Side-chain changes in a nanobody designed against a Methanobacterium DUF4332 protein

The target is a DUF4332 domain-containing protein from an unclassified Methanobacterium, and the sequence used may be a single domain of it. The site lies toward its C-terminus, on a surface built from helices and adjoining loops. The binder is a 119-residue nanobody (VHH), numbered sequentially rather than by an antibody scheme.

Target sequence: MSRNKKEPIDKLNNIGIKNTLHLFNRVKTPDDRNEVASETGLSNDEIMRLTKFCDLSRVKWMGPIFARLFLESKADTVEKLSESNPEILYEKLVEINNSKGYTKAKFVENDVRLCVNIAKMVPNVIKY

Starting nanobody sequence: EVQLVESGGGLVQPGGSLRLSCAASGFTISSYDMSWVRQAPGKGLEWVSYIDSYNGITNYADSVKGRFTISRDNSKNTLYLQMNSLRAEDTASYYCARLKQAGESSPVWGQGTLVTVSS

In silico complex, binder last:
């Protein structure tokens, strides 16, 4: 086992968390997240970022690239995404992608609008 | 009590038409964004269409665009899906959904209505 800065995936694998469904089922509440942090040695910030990624990944219209874009924005949970203004969010995601280069694929406002609307069909299960 | 009840499904030949209804009770349908979602046998859920509560803007999945029309009749508190030029791949259970709003944890789903498109 690596001693420092070991990839979070290895630490999660050691306690039987091997995919996003496993992770989703272990991070639903603050107490759940505290247990995972204790068992893995991951920081609270690392666990929170992984929790939000699992949450956003439930919006099926998004691929992993959109989930990462939303993570860098204020719409970083399903609840926040579902309450977002698609026009404003689209503009911010374009800015983030121009700065960070997450994808060369072009996306339009309607892609973001569909993500927002699909998020409204996904239950708010994670308690933050 | 909030309920959504779909109806209008059945057996239809390719190229035919059906109109699905979703009767809402316990809330005013014009106050919520509403959607149709389908599930083909052995497959996952596929979003079909939605209608925005505020301005009535509609949107459709590419697979149904030009053939399906979502609408509502506020006087009957009912959502509709008009399905034209039906194809075998449209065979599915069709569900209507009330999209969640701020402060709500979950959407509301109907029980579904089966559409079978077959020769």
């Amino acid at each position: 086992m690596s001693r420092n800065k070991k990839e979070p995936i290895d630490k999660l694998n050691n306690i039987g968390i091997k995919n996003t469904l496993h992770l989703f089922n272990r991070v639903k509440t603050p107490d759940d997240r505290n247990e995972v942090a204790s068992e893995t040695g991951l920081s609270n910030d690392e666990i929170m970022r992984l929790t939000k990624f699992c949450d956003l990944s439930r919006v099926k219209w998004m691929g992993p690239i959109f989930a990462r874009l939303f993570l860098e924005s204020k719409a970083d949970t399903v609840e926040k995404l579902s309450e977002s203004n698609p026009e404003i969010l689209y503009e911010k995601l374009v800015e983030i992608n121009n700065s960070k280069g997450y994808t060369k694929a072009k996306f339009v406002e309607n892609d973001v609008r569909l993500c927002v609307n699909i998020a409204k069909m996904v239950p708010n299960v994670i308690k933050y | 009590e909030v309920q959504l009840v779909e109806s209008g499904g059945g057996l239809v030949q390719p190229g035919g038409s059906l109109r699905l209804s979703c009767a809402a009770s316990g809330f005013t349908i014009s106050s919520y964004d509403m959607s149709w979602v389908r599930q083909a046998p052995g497959k996952g859920l596929e979003w079909v269409s939605y209608i925005d509560s505020y301005n009535g803007i509609t949107n459709y999945a590419d697979s149904v665009k030009g053939r399906f029309t979502i609408s509502r009749d506020n006087s009957k508190n009912t959502l509709y899906l008009q399905m034209n030029s039906l194809r075998a791949e449209d065979t599915a259970s069709y569900y209507c959904a009330r999209l969640k709003q701020a402060g709500e944890s979950s959407p509301v789903w109907g029980q579904g209505t089966l559409v079978t498109v077959s020769s």

The target's helices contribute V78, S82, E83, N110, R113, L114 and N117 through M121 to the site, and its loops contribute K60, W61, V122, P123 and N124. Binding was never measured; every structure and outcome here is a computed prediction. Each mutant is made from and compared with the reference, the best design so far, which at first is the starting nanobody.

Mutant 1. The change is E to Y at position 104, in CDR3, where the glutamate's backbone hydrogen-bonds to the target's N124. This mutant is a far poorer predicted binder, and the reference stays. No reliable placement on the target emerges. Tyrosine has the same backbone atoms as glutamate, so the original contact does not explain the loss.

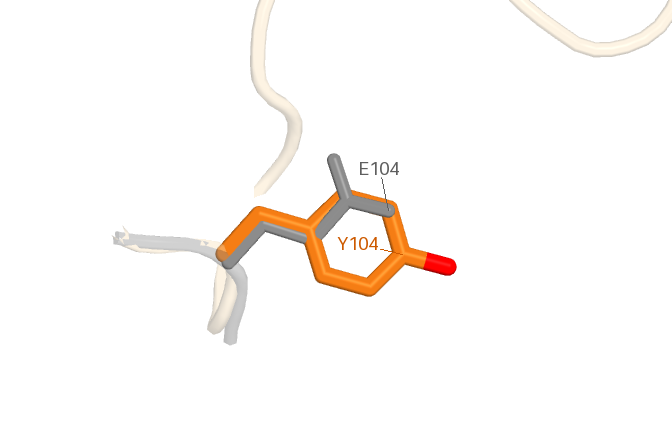
E to Y at position 104, with no target residue near enough to draw; in all close-ups the old side chain is gray, the new one orange and target residues blue. Only one of the repeated predictions is pictured each time, with dashes for its possible hydrogen bonds; only those that persist from model to model count as bonds in the text.

Mutant 2. Three changes are combined: Y to D at position 50 in CDR2, and G to S at position 103 and S to E at position 105 in CDR3. Y50 packs against and hydrogen-bonds to the target's N117, G103 only grazes its E83, and S105 pairs backbone to backbone with its N124. The combination underperforms in silico by a wide margin and is dropped. Its binding mode is uncertain. Losing an aromatic ring, restricting a flexible glycine and adding negative charge near the target's E79 and E83 are all possible causes, which this mutant cannot separate.

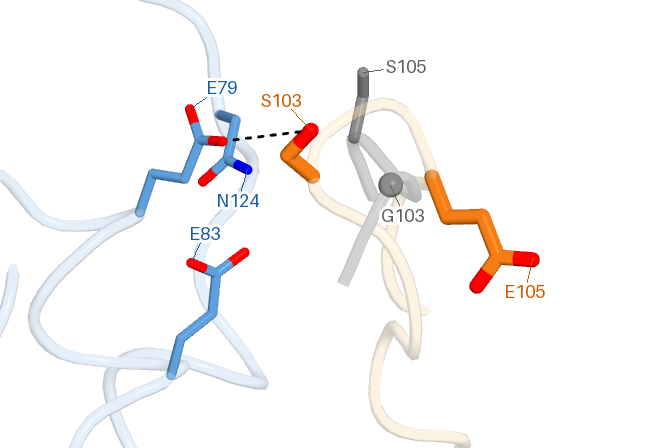
G to S at position 103 and S to E at position 105, with target residues E79, E83 and N124.

Mutant 3. The change is P to A at position 107, late in CDR3, where the proline ring rests on the target's M121 and P123. The result is a poorer predicted binder, which is not kept. The complex has no well-defined arrangement. Alanine offers less nonpolar surface and leaves the backbone freer, so the proline probably serves as a packing partner, a brace for the loop, or both.

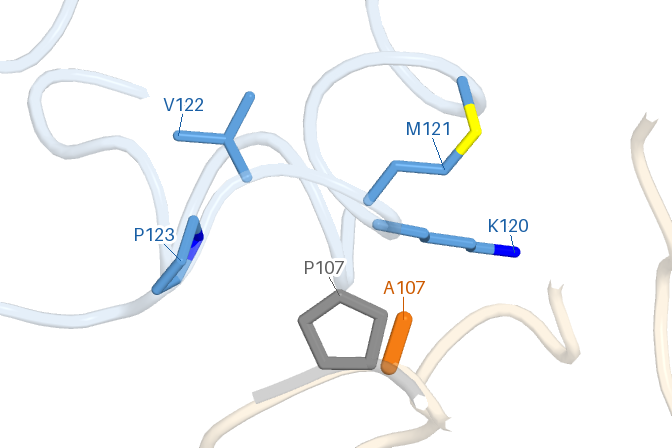
P to A at position 107, with target residues K120, M121, V122 and P123.

Mutant 4. The change is D to N at position 33, in CDR1, where the aspartate forms a salt bridge with the target's K120. The mutant outperforms the reference in silico and replaces it. The salt bridge is gone, but N33 hydrogen-bonds to the target's N117, and the binder's L99 now packs against N117 too. An amide can donate as well as accept hydrogen bonds and is easier to shield from water than a carboxylate, which may make it the better fit here.

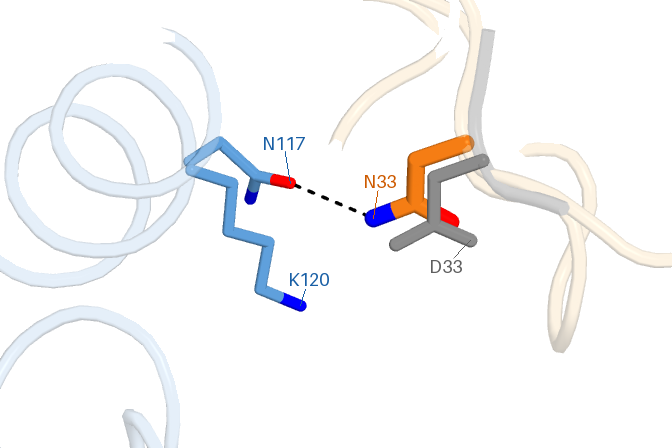
D to N at position 33, with target residues N117 and K120.

Mutant 5. The changes are Y to K at position 54 in CDR2, and A to P at position 102 and S to N at position 105 in CDR3. Y54 has no consistent contact with the target, A102 lies against its E83, and S105 makes the backbone hydrogen bond with its N124. Together they give a better predicted binder, and all three enter the reference. K54 also lacks a consistent contact, and P102 still lies against E83. N105 keeps the backbone bond and adds packing and further hydrogen bonding with N124. The closer engagement of N124 may help, as may stiffening of the loop by proline, but no single change can be credited.

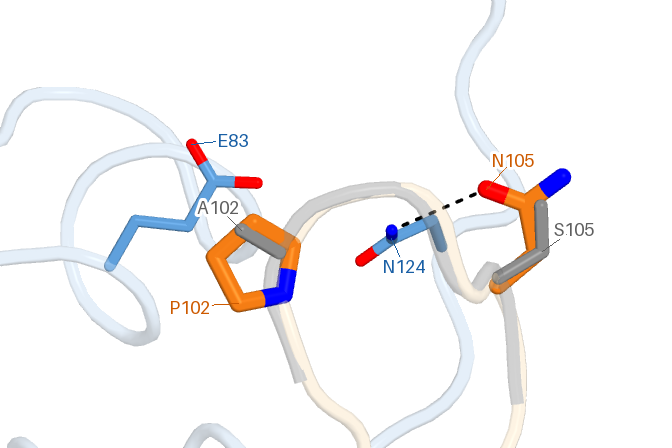
S to N at position 105 and A to P at position 102, with target residues E83 and N124.

Mutant 6. The change is L to I at position 99, at the base of CDR3, where the leucine nestles against the target's N117, K120 and M121. In silico the mutant underperforms badly, and leucine is retained. The nanobody cannot be positioned with confidence. Isoleucine matches leucine in size and hydrophobicity but branches next to the backbone, which suggests that this position is sensitive to shape.

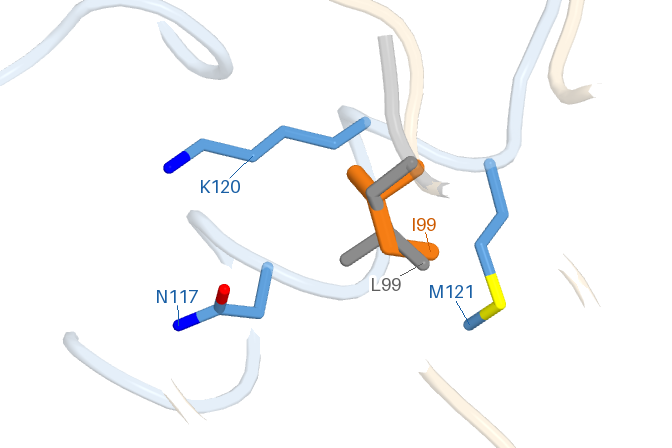
L to I at position 99, laid onto the reference's pose, with target residues N117, K120 and M121.

Mutant 7. The change is D to E at position 52, in CDR2, where the aspartate makes no lasting contact with the target. This is a better predicted binder, and it becomes the reference. E52 packs against the target's R113, forms a salt bridge with it and hydrogen-bonds to the target's N117. Since the charge is unchanged, the likely gain is reach: an extra methylene carries the carboxylate to partners that aspartate falls short of.

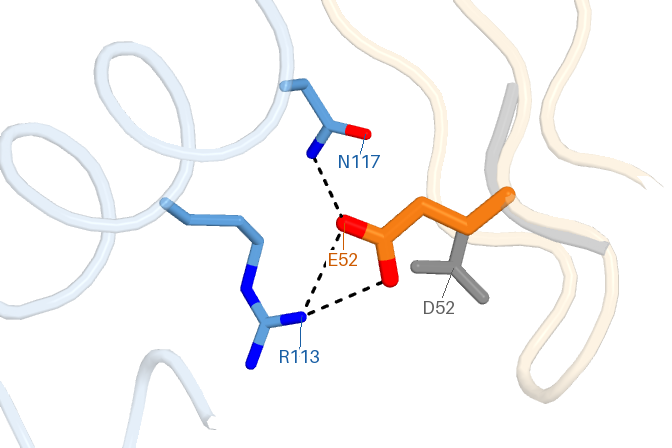
D to E at position 52, with target residues R113 and N117.

Mutant 8. The change is L to F at position 99, whose leucine contacts the target's N117, K120 and M121. The mutant is a much poorer predicted binder and is set aside. F99 touches the same residues, but the binder's N33 loses its hydrogen bond to N117, and E52 loses its packing and salt bridge with the target's R113. The binder's Y50 gains a hydrogen bond to N117, and its N59 packs on the target's L114, without making up the difference. The larger ring seems to shift how the nanobody sits, at a cost to the neighboring loops.

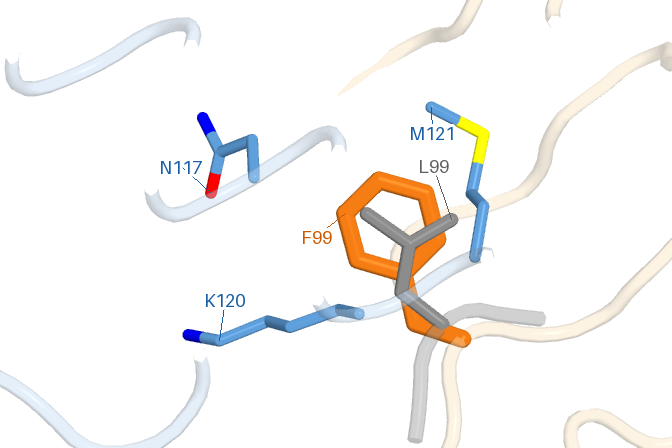
L to F at position 99, with target residues N117, K120 and M121.

Mutant 9. The change is L to W at position 99, the same leucine that sits against the target's N117, K120 and M121. This mutant also underperforms heavily in silico, leaving the reference unchanged. W99 keeps those partners, and the binder's Y50 gains a hydrogen bond to N117 and packing on M121. Once more, however, N33 lets go of N117 and E52 of the target's R113. Taken with isoleucine and phenylalanine, this suggests that the space fits leucine's outline, and that hydrophobicity alone is not enough.

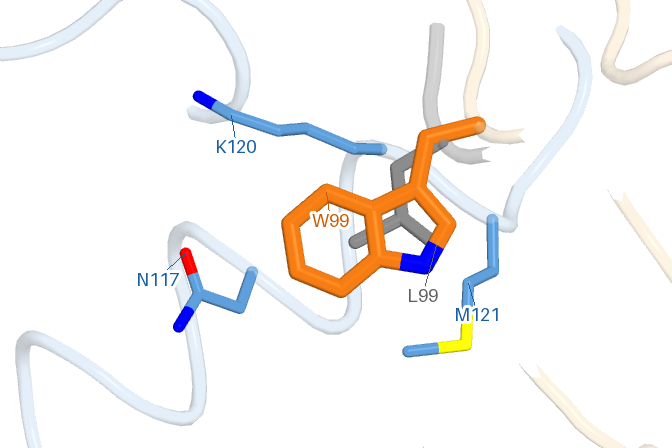
L to W at position 99, with target residues N117, K120 and M121.

Mutant 10. The change is N to T at position 59, in CDR2, where the reference's asparagine just brushes the target's N110 and L114. A poorer predicted binder results, and asparagine stays. T59 has no consistent target contact, while the binder's Y50 gains a hydrogen bond to the target's N117. The shorter, branched side chain may support this edge of the interface less well, though such faint contacts hardly account for the outcome.

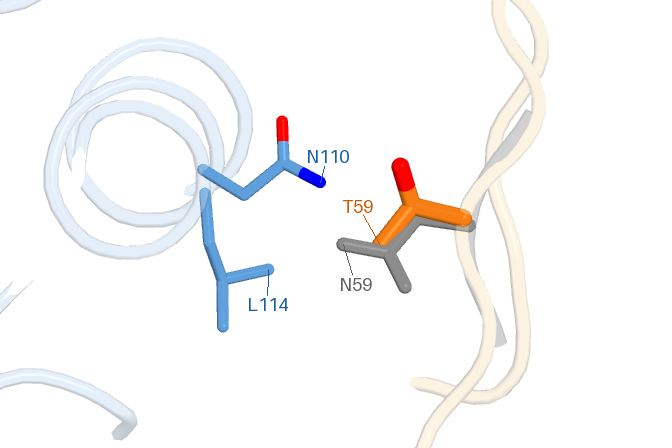
N to T at position 59, with target residues N110 and L114.

Mutant 11. The change is N to D at position 105, where the asparagine packs against the target's N124 and hydrogen-bonds to it, backbone pairing included. The mutant is on a par with the reference in silico and is not adopted. D105 preserves these contacts, probably because it has nearly the same shape. It also brings a negative charge close to the target's E79, with no evident net penalty.

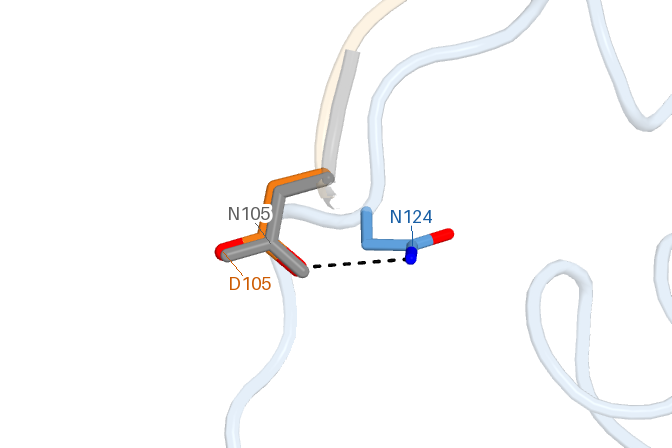
N to D at position 105, with target residue N124.

Mutant 12. The changes are Y to P at position 50, E to T at position 104 and N to D at position 105. In the reference, Y50 lies against the target's L114 and N117, E104 bonds through its backbone to the target's N124, and N105 both packs and hydrogen-bonds there. The mutant is a far poorer predicted binder and is discarded. No dependable pose is found. Because D105 alone is tolerated, suspicion falls on the other two changes. Proline removes the aromatic ring and could distort its strand, while threonine could alter the CDR3 conformation.

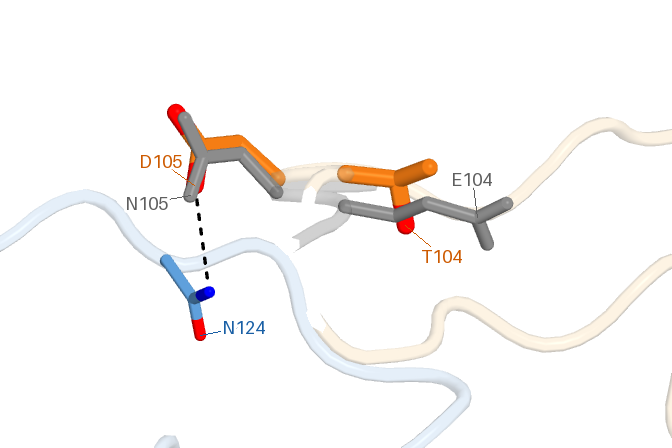
N to D at position 105 and E to T at position 104, with target residue N124.

Mutant 13. The change is P to L at position 102, where the proline leans on the target's E83. Predicted binding is essentially unchanged, so the reference keeps proline. L102 leans on E83 as well. The position appears to accept different nonpolar side chains, and proline's rigidity does not seem essential.

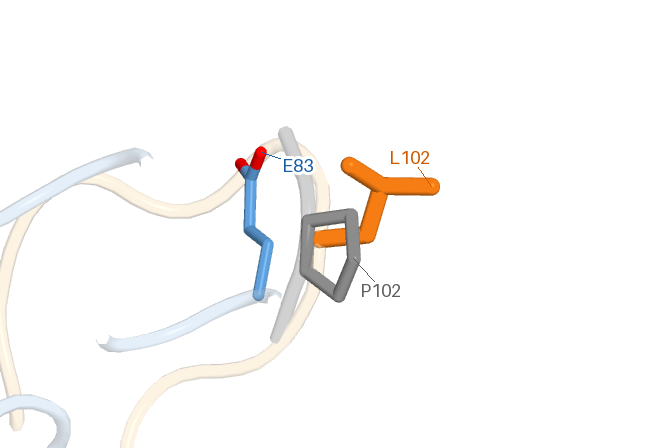
P to L at position 102, with target residue E83.

Mutant 14. The changes are S to F at position 35 in CDR1, Y to L at position 50 in CDR2 and K to M at position 100 in CDR3. S35 sits against the target's M121, and Y50 against its L114 and N117. K100 hydrogen-bonds to the target's N124 and to the backbone of its A119 and V122, while packing on its K120 and pairing with that residue's backbone. The set underperforms severely in silico and is not carried forward. The model finds no convincing complex. Methionine lacks lysine's hydrogen-bonding amine, phenylalanine may crowd M121, and leucine cannot reproduce a flat ring, but their shares of the loss are unknown.

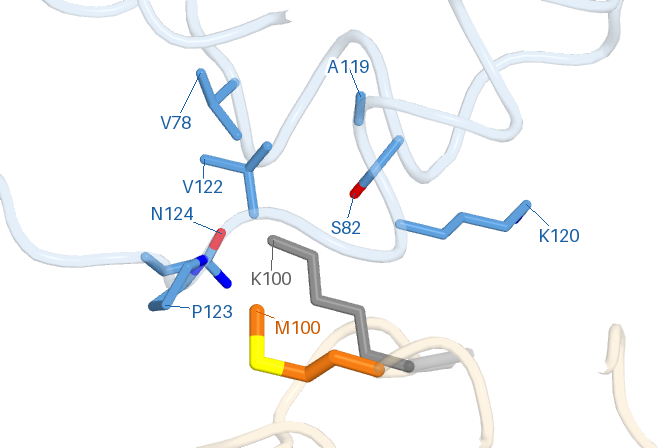
K to M at position 100, laid onto the reference's pose, with target residues V78, S82, A119, K120, V122, P123 and N124.

Mutant 15. The change is Y to S at position 50, where the ring covers the target's L114 and N117. The outcome is a much poorer predicted binder, and tyrosine remains. S50 makes no sustained contact, and the binder also loses the N33 hydrogen bond to N117, the packing of S35 on M121 and that of E52 on R113. The ring probably seats its neighbors as well as filling space. This fits the large losses in the combinations carrying D, P or L here, although only serine is tested alone.

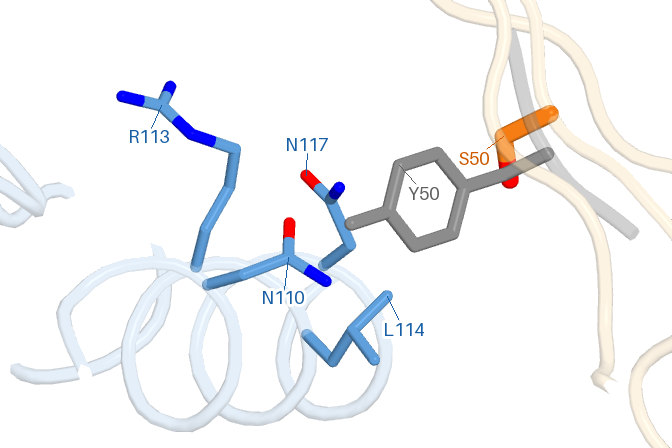
Y to S at position 50, with target residues N110, R113, L114 and N117.

The best design overall is mutant 7, a far better predicted binder than the starting nanobody, with a confidently modelled interface. It carries D to N at position 33, D to E at position 52, Y to K at position 54, A to P at position 102 and S to N at position 105.

Final nanobody sequence: EVQLVESGGGLVQPGGSLRLSCAASGFTISSYNMSWVRQAPGKGLEWVSYIESKNGITNYADSVKGRFTISRDNSKNTLYLQMNSLRAEDTASYYCARLKQPGENSPVWGQGTLVTVSS

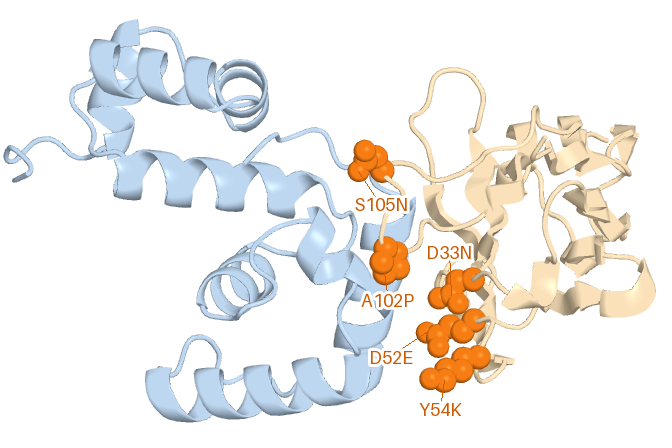
The whole final complex, with the target pale blue, the binder pale orange and the side chains that differ from the start as orange spheres.

The predictions favor a binder that covers the target's nonpolar patch with closely fitted side chains. The binder's framework W47 spans the target's W61, L114, I118 and M121, and its S35, L99 and P107 also converge on M121. Leucine is preferred at 99, proline at 107 and the large ring of tyrosine at 50. Around this core, the favored polar groups are a neutral amide at 33 for the target's N117 and a glutamate at 52 long enough to reach its R113, on which the binder's I57 also packs. In CDR3, K100 donates hydrogen bonds to the target's backbone, though it is never changed alone, and E104 and N105 hold the target's N124.

There is some latitude at 102, for proline or leucine, and at 105, for asparagine or aspartate. The predictions argue against isoleucine or aromatic rings at 99, a small residue at 50, alanine at 107, threonine at 59 and tyrosine at 104. They also suggest judging a change by the whole interface, since a side chain can keep its own partners while its neighbors lose theirs.